The target is CcmA, a bacterial integral membrane protein involved in cell shape determination.

Target sequence: MFNKDEKIKIKDAETIIGPSVKVKGEFNGQGDIIIEGIFEGTLKTANALYVGDKAKVKADIEAKDARVGGEIIGNLKLRGYLEIGPVAKIFGDIEATSLSVAQGAIINGDIKMSHEKQPAAKNGKADETNE

Starting minibinder sequence: SALARARRLAAQLPPDTPPGASLAHRIGPDRWVVFVTVAEARPSPEEIRESAREAIAFLEERVGRRYRLLSASPLTFPGAPPVVEVLLRREPQ

This is the structural model for those sequences.
Amino acid sequence: MFNKDEKIKIKDAETIIGPSVKVKGEFNGQGDIIIEGIFEGTLKTANALYVGDKAKVKADIEAKDARVGGEIIGNLKLRGYLEIGPVAKIFGDIEATSLSVAQGAIINGDIKMSHEKQPAAKNGKADETNE
Amino acid sequence: SALARARRLAAQLPPDTPPGASLAHRIGPDRWVVFVTVAEARPSPEEIRESAREAIAFLEERVGRRYRLLSASPLTFPGAPPVVEVLLRREPQ
Repeated sequence: MFNKDEKIKIKDAETIIGPSVKVKGEFNGQGDIIIEGIFEGTLKTANALYVGDKAKVKADIEAKDARVGGEIIGNLKLRGYLEIGPVAKIFGDIEATSLSVAQGAIINGDIKMSHEKQPAAKNGKADETNE
Repeated sequence: SALARARRLAAQLPPDTPPGASLAHRIGPDRWVVFVTVAEARPSPEEIRESAREAIAFLEERVGRRYRLLSASPLTFPGAPPVVEVLLRREPQ
């Protein structure tokens, strides 16, 4: 039986790839992307990526935030938060500003904790023209 | 458009995708499209209705809201499996 609690945080979903679906290619989205099946290629979104417990993603990923329950082969470049669930397996490099890893997860690759405080908090970007 | 982007994603489905697989994409604040793969490019009316019921169940189970059917139509893309394109609208309340 499907539990509402597993999906309660995906109310801004834009794309849902079901468990029997395999998508190969390049996807650039604006909203949340939920993958319960297989995705291969390049995956970019302006918002959050959710990878289900049985999903398999073989892709380079760019997103704001991610929650990973399944398997990822490829690099994750996130501007924000990464949550890694207890059955998750990630093979590749991870860049994020914060990270939560459940007991049991497998991570095989480099982890870089970036700090993306650009631009308002530190440089007064609103009135600056430098890099 | 949002529907054009959704169809582009459906067009990337491998031709060996099994029938009954669902791919959903939001196309407006209260509207979604769900593509349900089918075995034949010309599904029967009953298969179209079954695909519509499957699409509603798929979306409602994952989004936690109720949806009603606007349309269900067979659709094909070069190099992709045939689908039923199911347009859904959120029910009030």

All structures and outcomes here are predictions, not measurements, and real binding may differ.

The first step is Ser22→Leu in the binder's first strand, where the serine makes a backbone hydrogen bond with target Gly18. The mutation is predicted to improve binding, and it enters the parent sequence, the best design so far and the base for the next step. Leu22 keeps the same bond and adds no contact, so the contacts do not explain the gain.

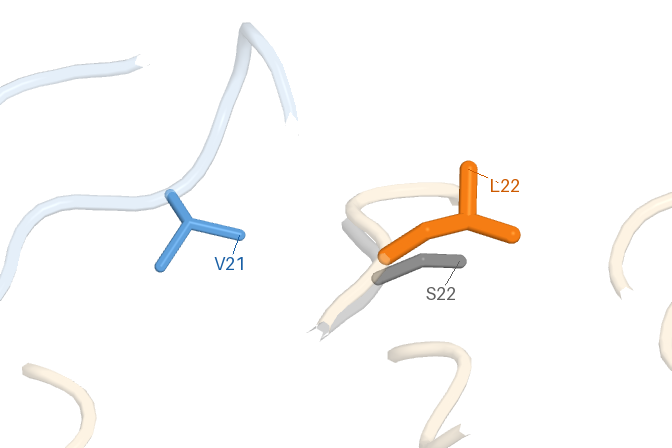
Ser22→Leu near target Val21, with the old side chain in gray, the new one in orange and the target in blue. In every panel, a dashed line is a polar contact in that particular model; the text goes by what most predictions agree on, which may be fewer bonds.

Leu22→Pro changes the same residue, whose backbone pairs with target Gly18. Taken on its own, it appears to strongly disfavor binding in the model, and leucine stays. Pro22 retains the hydrogen bond and even rests against Gly18. Proline lacks an amide hydrogen and restricts the backbone, which probably suits this strand poorly.

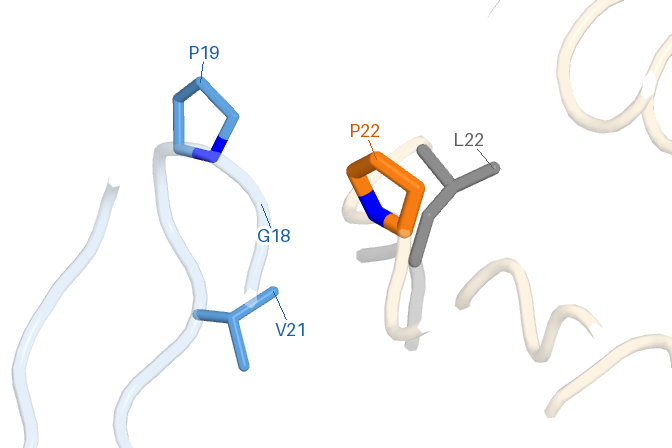
Leu22→Pro with target Gly18, Pro19 and Val21.

Phe58→Trp enlarges a ring in the binder's second helix that lies against target Ile16 and Gly18. Predicted binding is down relative to the parent sequence, so Phe58 is kept. Tryptophan touches the same two residues, which suggests that its extra bulk finds no new partner and fits the patch less well.

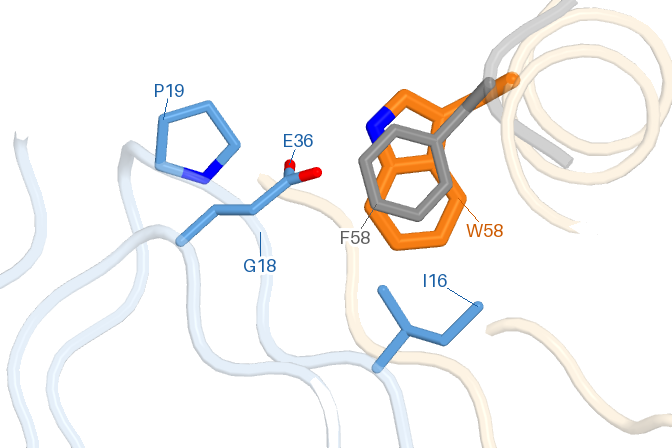
Phe58→Trp with target Ile16, Gly18, Pro19 and Glu36.

One turn along that helix, Arg62→His replaces a residue that leans on target Ile16 and Glu36 and forms a salt bridge with the latter. The mutation weakens predicted binding and is dropped. His62 still touches both residues, but a hydrogen bond takes the place of the salt bridge. A short, mostly neutral side chain is probably a poorer partner for the glutamate.

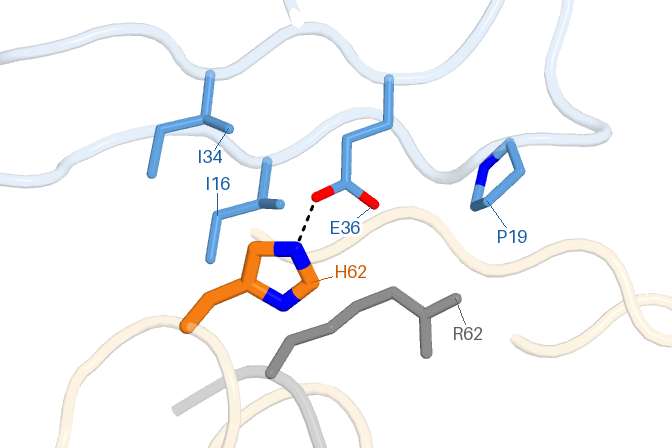
Arg62→His with target Ile16, Pro19, Ile34 and Glu36.

Back in the binder's first strand, Ala24→Asn alters a residue that both sits against target Ile16 and hydrogen-bonds with it, backbone to backbone. By itself, the mutation is expected to disfavor binding heavily, and it is set aside. The model cannot place this binder on the target with confidence, so there are no new contacts to read. A larger, polar group may be hard to bury beside the isoleucine.

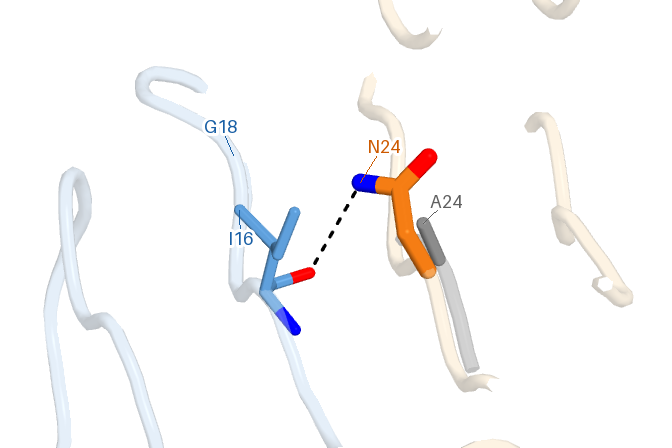
Ala24→Asn with target Ile16 and Gly18.

Arg62→Lys keeps a positive charge where the binder meets target Ile16 and pairs with Glu36. Computed binding falls far below that of the parent sequence, which remains unchanged. Lys62 preserves both contacts and the salt bridge, while elsewhere binder Arg5 loses a hydrogen bond to the backbone of target Asn28. Charge alone seems insufficient here, and arginine's broad, flat guanidinium group may matter too.

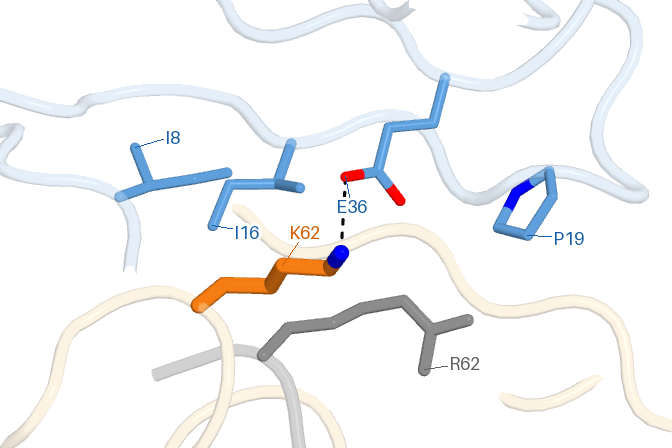
Arg62→Lys with target Ile8, Ile16, Pro19 and Glu36.

Pro82→Val lies in a binder loop with no lasting contact with the target. It has essentially no effect on predicted binding and is not carried forward. Valine makes no stable contact either, consistent with a position outside the interface.

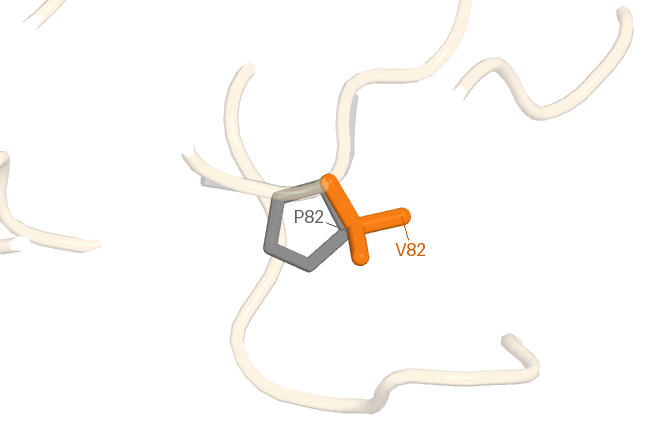
Pro82→Val, with no target residue near enough to show.

The next step combines two mutations, Arg5→Lys/Arg62→Lys. In the binder's first helix, Arg5 forms a salt bridge with target Glu14, lies against Phe27 and hydrogen-bonds to the Asn28 backbone, while binder Arg62 engages target Ile16 and Glu36. Taken together, the mutations appear to disfavor binding in the model, and both arginines stay. Lys5 holds on to Phe27 and Asn28 but loses its salt bridge. Lys62 keeps the Ile16 contact and the Glu36 salt bridge, though it no longer nestles against the glutamate. The setback is smaller than with Arg62→Lys alone, perhaps because the Asn28 bond survives, but this does not show that Arg5→Lys would help by itself.

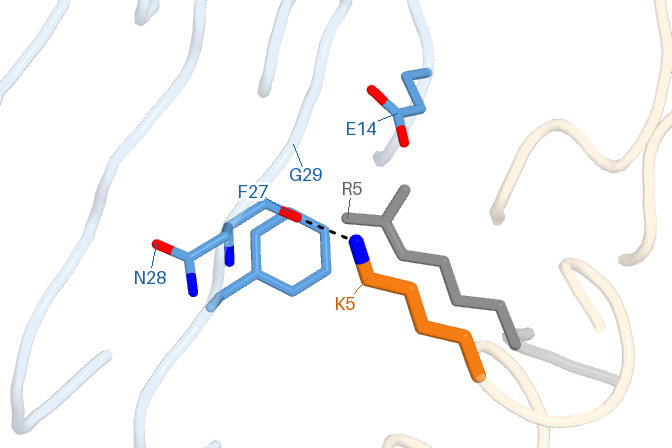
Arg5→Lys with target Glu14, Phe27, Asn28 and Gly29.

Ala24→Ile puts a branched hydrophobic side chain where the binder's alanine pairs with and touches target Ile16. Predicted binding is sharply down against the parent sequence, and alanine is retained. No reliable bound arrangement emerges. Isoleucine normally suits both strands and nonpolar neighbors, so size is the likelier problem.

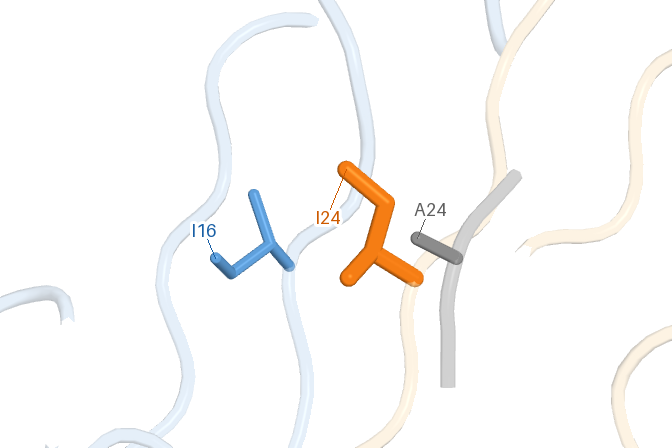
Ala24→Ile beside target Ile16.

Ala24→Tyr brings an aromatic ring to that same contact with target Ile16. It greatly weakens modelled binding and is discarded. Again the binder's placement is uncertain. Polar, aliphatic and aromatic replacements all fare alike, suggesting that there is room for little more than a methyl group when the two backbones pair.

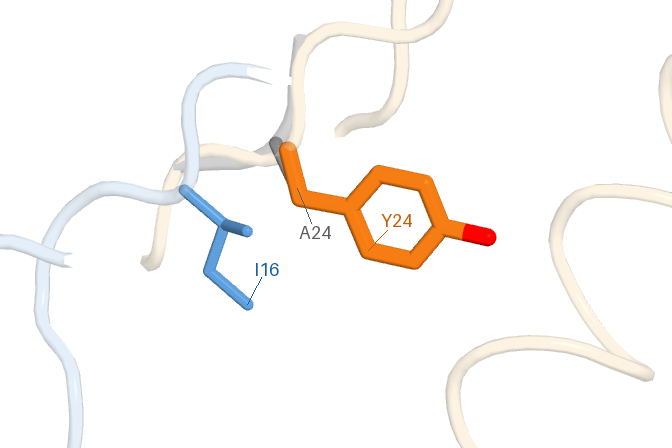
Ala24→Tyr laid onto the earlier design's pose, beside target Ile16.

Arg62→Met substitutes a long, uncharged side chain for the binder arginine that spans target Ile16 and Glu36. On its own, it appears strongly unfavorable for predicted binding, so Arg62 stays. Met62 touches both residues but cannot form the salt bridge, and binder Arg5 again loses its bond to target Asn28. Nonpolar contact alone apparently cannot stand in for arginine.

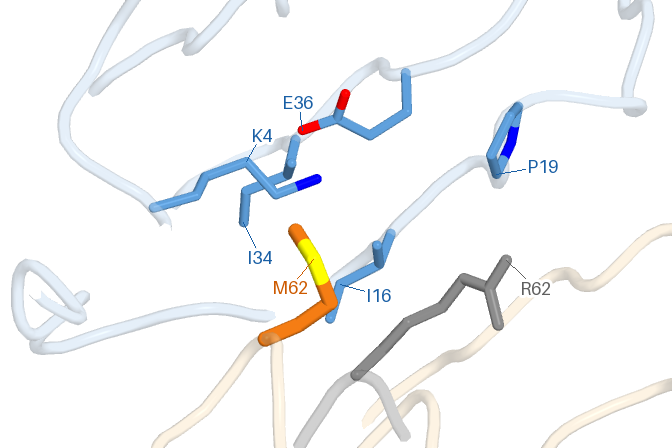
Arg62→Met with target Lys4, Ile16, Pro19, Ile34 and Glu36.

Ser73→Gly removes a side chain in the binder's third strand that has no persistent contact with the target. Computed binding is up, and Gly73 joins Leu22 in the parent sequence. Glycine makes no such contact either, so the interface offers no explanation. An indirect effect on the binder's fold is possible.

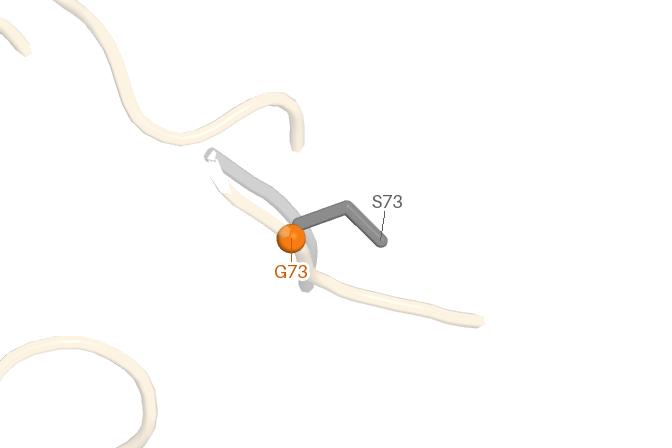
Ser73→Gly, with no target residue close enough to draw.

Arg62→Lys now recurs in the Gly73 background, where the arginine still touches target Ile16 and forms its salt bridge with Glu36. The mutation is predicted to weaken binding greatly and is not kept. Lysine reproduces those interactions, and this time no loss shows up elsewhere. The Asn28 bond therefore seems unlikely to be the whole explanation, and arginine's reach and hydrogen-bonding geometry remain a plausible reason.

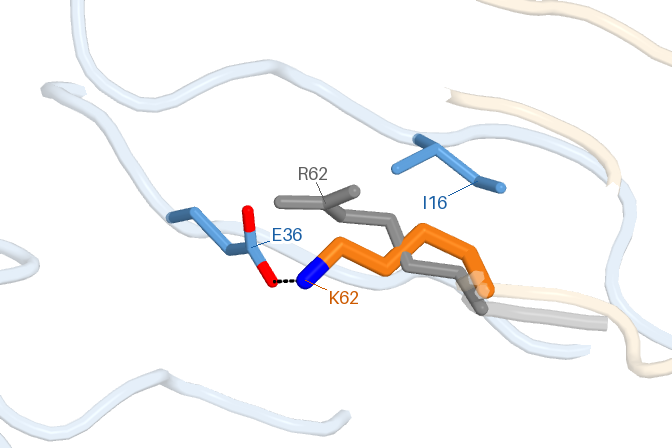
Arg62→Lys with target Ile16 and Glu36.

Val63→Leu lengthens a side chain in the binder's second helix that only grazes target Ile16. Taken alone, it appears to favor binding in the model, and the parent sequence gains Leu63. The leucine sits firmly against Ile16. Its added reach probably fills out the nonpolar cluster that binder Ala24, Trp32, Phe58 and the stem of Arg62 form around that residue.

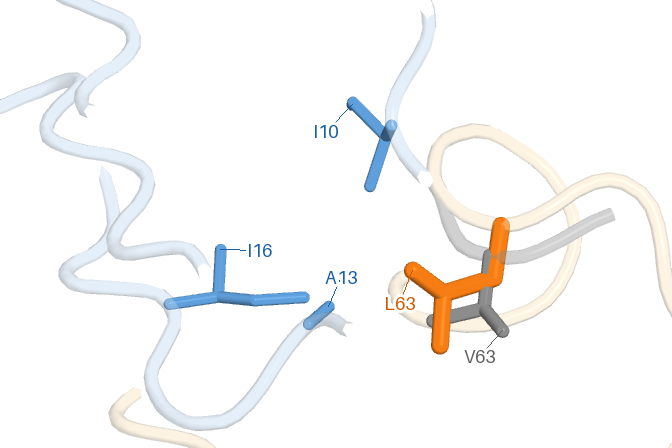
Val63→Leu with target Ile10, Ala13 and Ile16.

Leu22→Pro is repeated on this updated binder, in which Leu22 still shares a backbone hydrogen bond with target Gly18. Predicted binding is down compared with the parent sequence, and Leu22 remains. Proline again keeps the bond and presses against Gly18, and binder Arg5 gains a contact with target Phe27. The penalty is milder than before, but the added contacts apparently do not offset proline's cost to the strand.

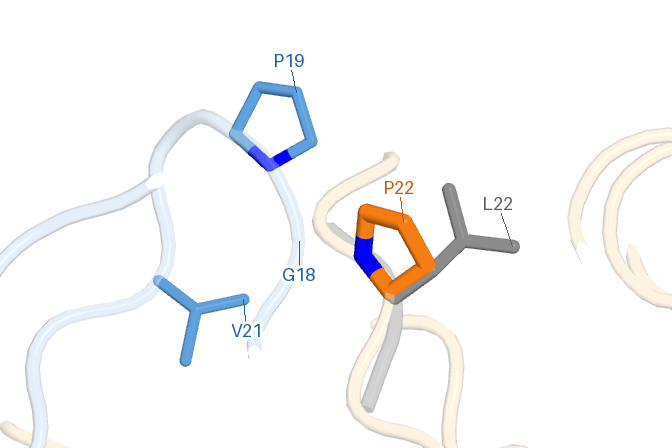
Leu22→Pro beside target Gly18, Pro19 and Val21.

Gln12→Arg/His25→Asn changes two parts of the binder. Gln12, in the first helix, has no stable target contact, whereas His25, in the first strand, lies against target Glu14 and hydrogen-bonds to its backbone and to Thr15. The pair improves predicted binding, and both mutations are kept. Arg12 makes new hydrogen bonds to the backbone of target Lys24 and Glu26, while Asn25 retains only the Thr15 bond. Arginine's length may extend the interface along this second target strand, but neither mutation is tested alone, so neither can take the credit.

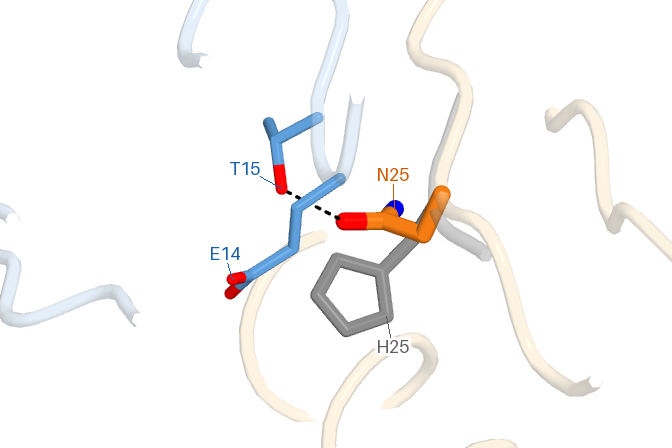
His25→Asn with target Glu14 and Thr15.

The best design overall carries Gln12→Arg/Ser22→Leu/His25→Asn/Val63→Leu/Ser73→Gly. It is predicted to bind far better than the starting design, and its interface is modelled with confidence.

Final sequence: SALARARRLAARLPPDTPPGALLANRIGPDRWVVFVTVAEARPSPEEIRESAREAIAFLEERLGRRYRLLSAGPLTFPGAPPVVEVLLRREPQ

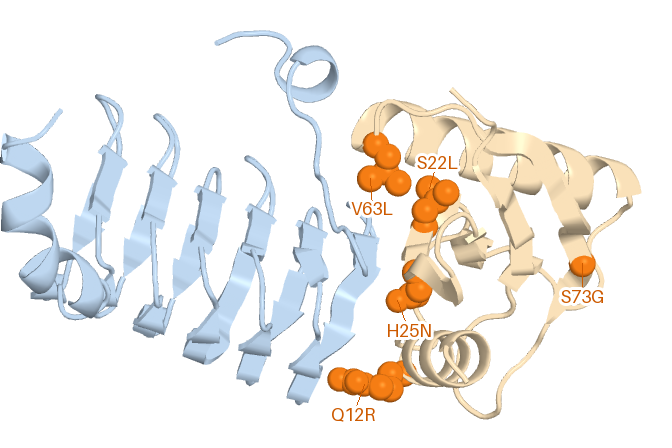
The final complex, with the target in pale blue, the binder in pale orange and the side chains that differ from the start as orange spheres.

Against CcmA, the predictions favor a binder strand that pairs with the target's backbone, here through binder residues 22, 24 and 26 opposite target Gly18, Ile16 and Glu14. Among the residues tried, they prefer leucine at 22 and the small alanine at 24. Target Ile16 is the hub of the side-chain contacts, surrounded by binder Ala24, the aromatic Trp32 and Phe58, Arg62 and Leu63, which reaches it better than valine does.

Around this nonpolar center, the favored design sets arginines against acidic groups: binder Arg62 with target Glu36, Arg5 with Glu14 and Arg26 with Asp12. Of these, the preference at 62 is the best supported. The binder's first helix covers a second stretch of the target, with hydrophobic Leu9 on target Phe27 and with Arg5 and Arg12 donating hydrogen bonds to the target backbone, although Arg12 is supported only in combination with Asn25. The predictions argue against proline at binder position 22, larger side chains at 24, tryptophan at 58 and replacing Arg62, even with a residue of the same charge.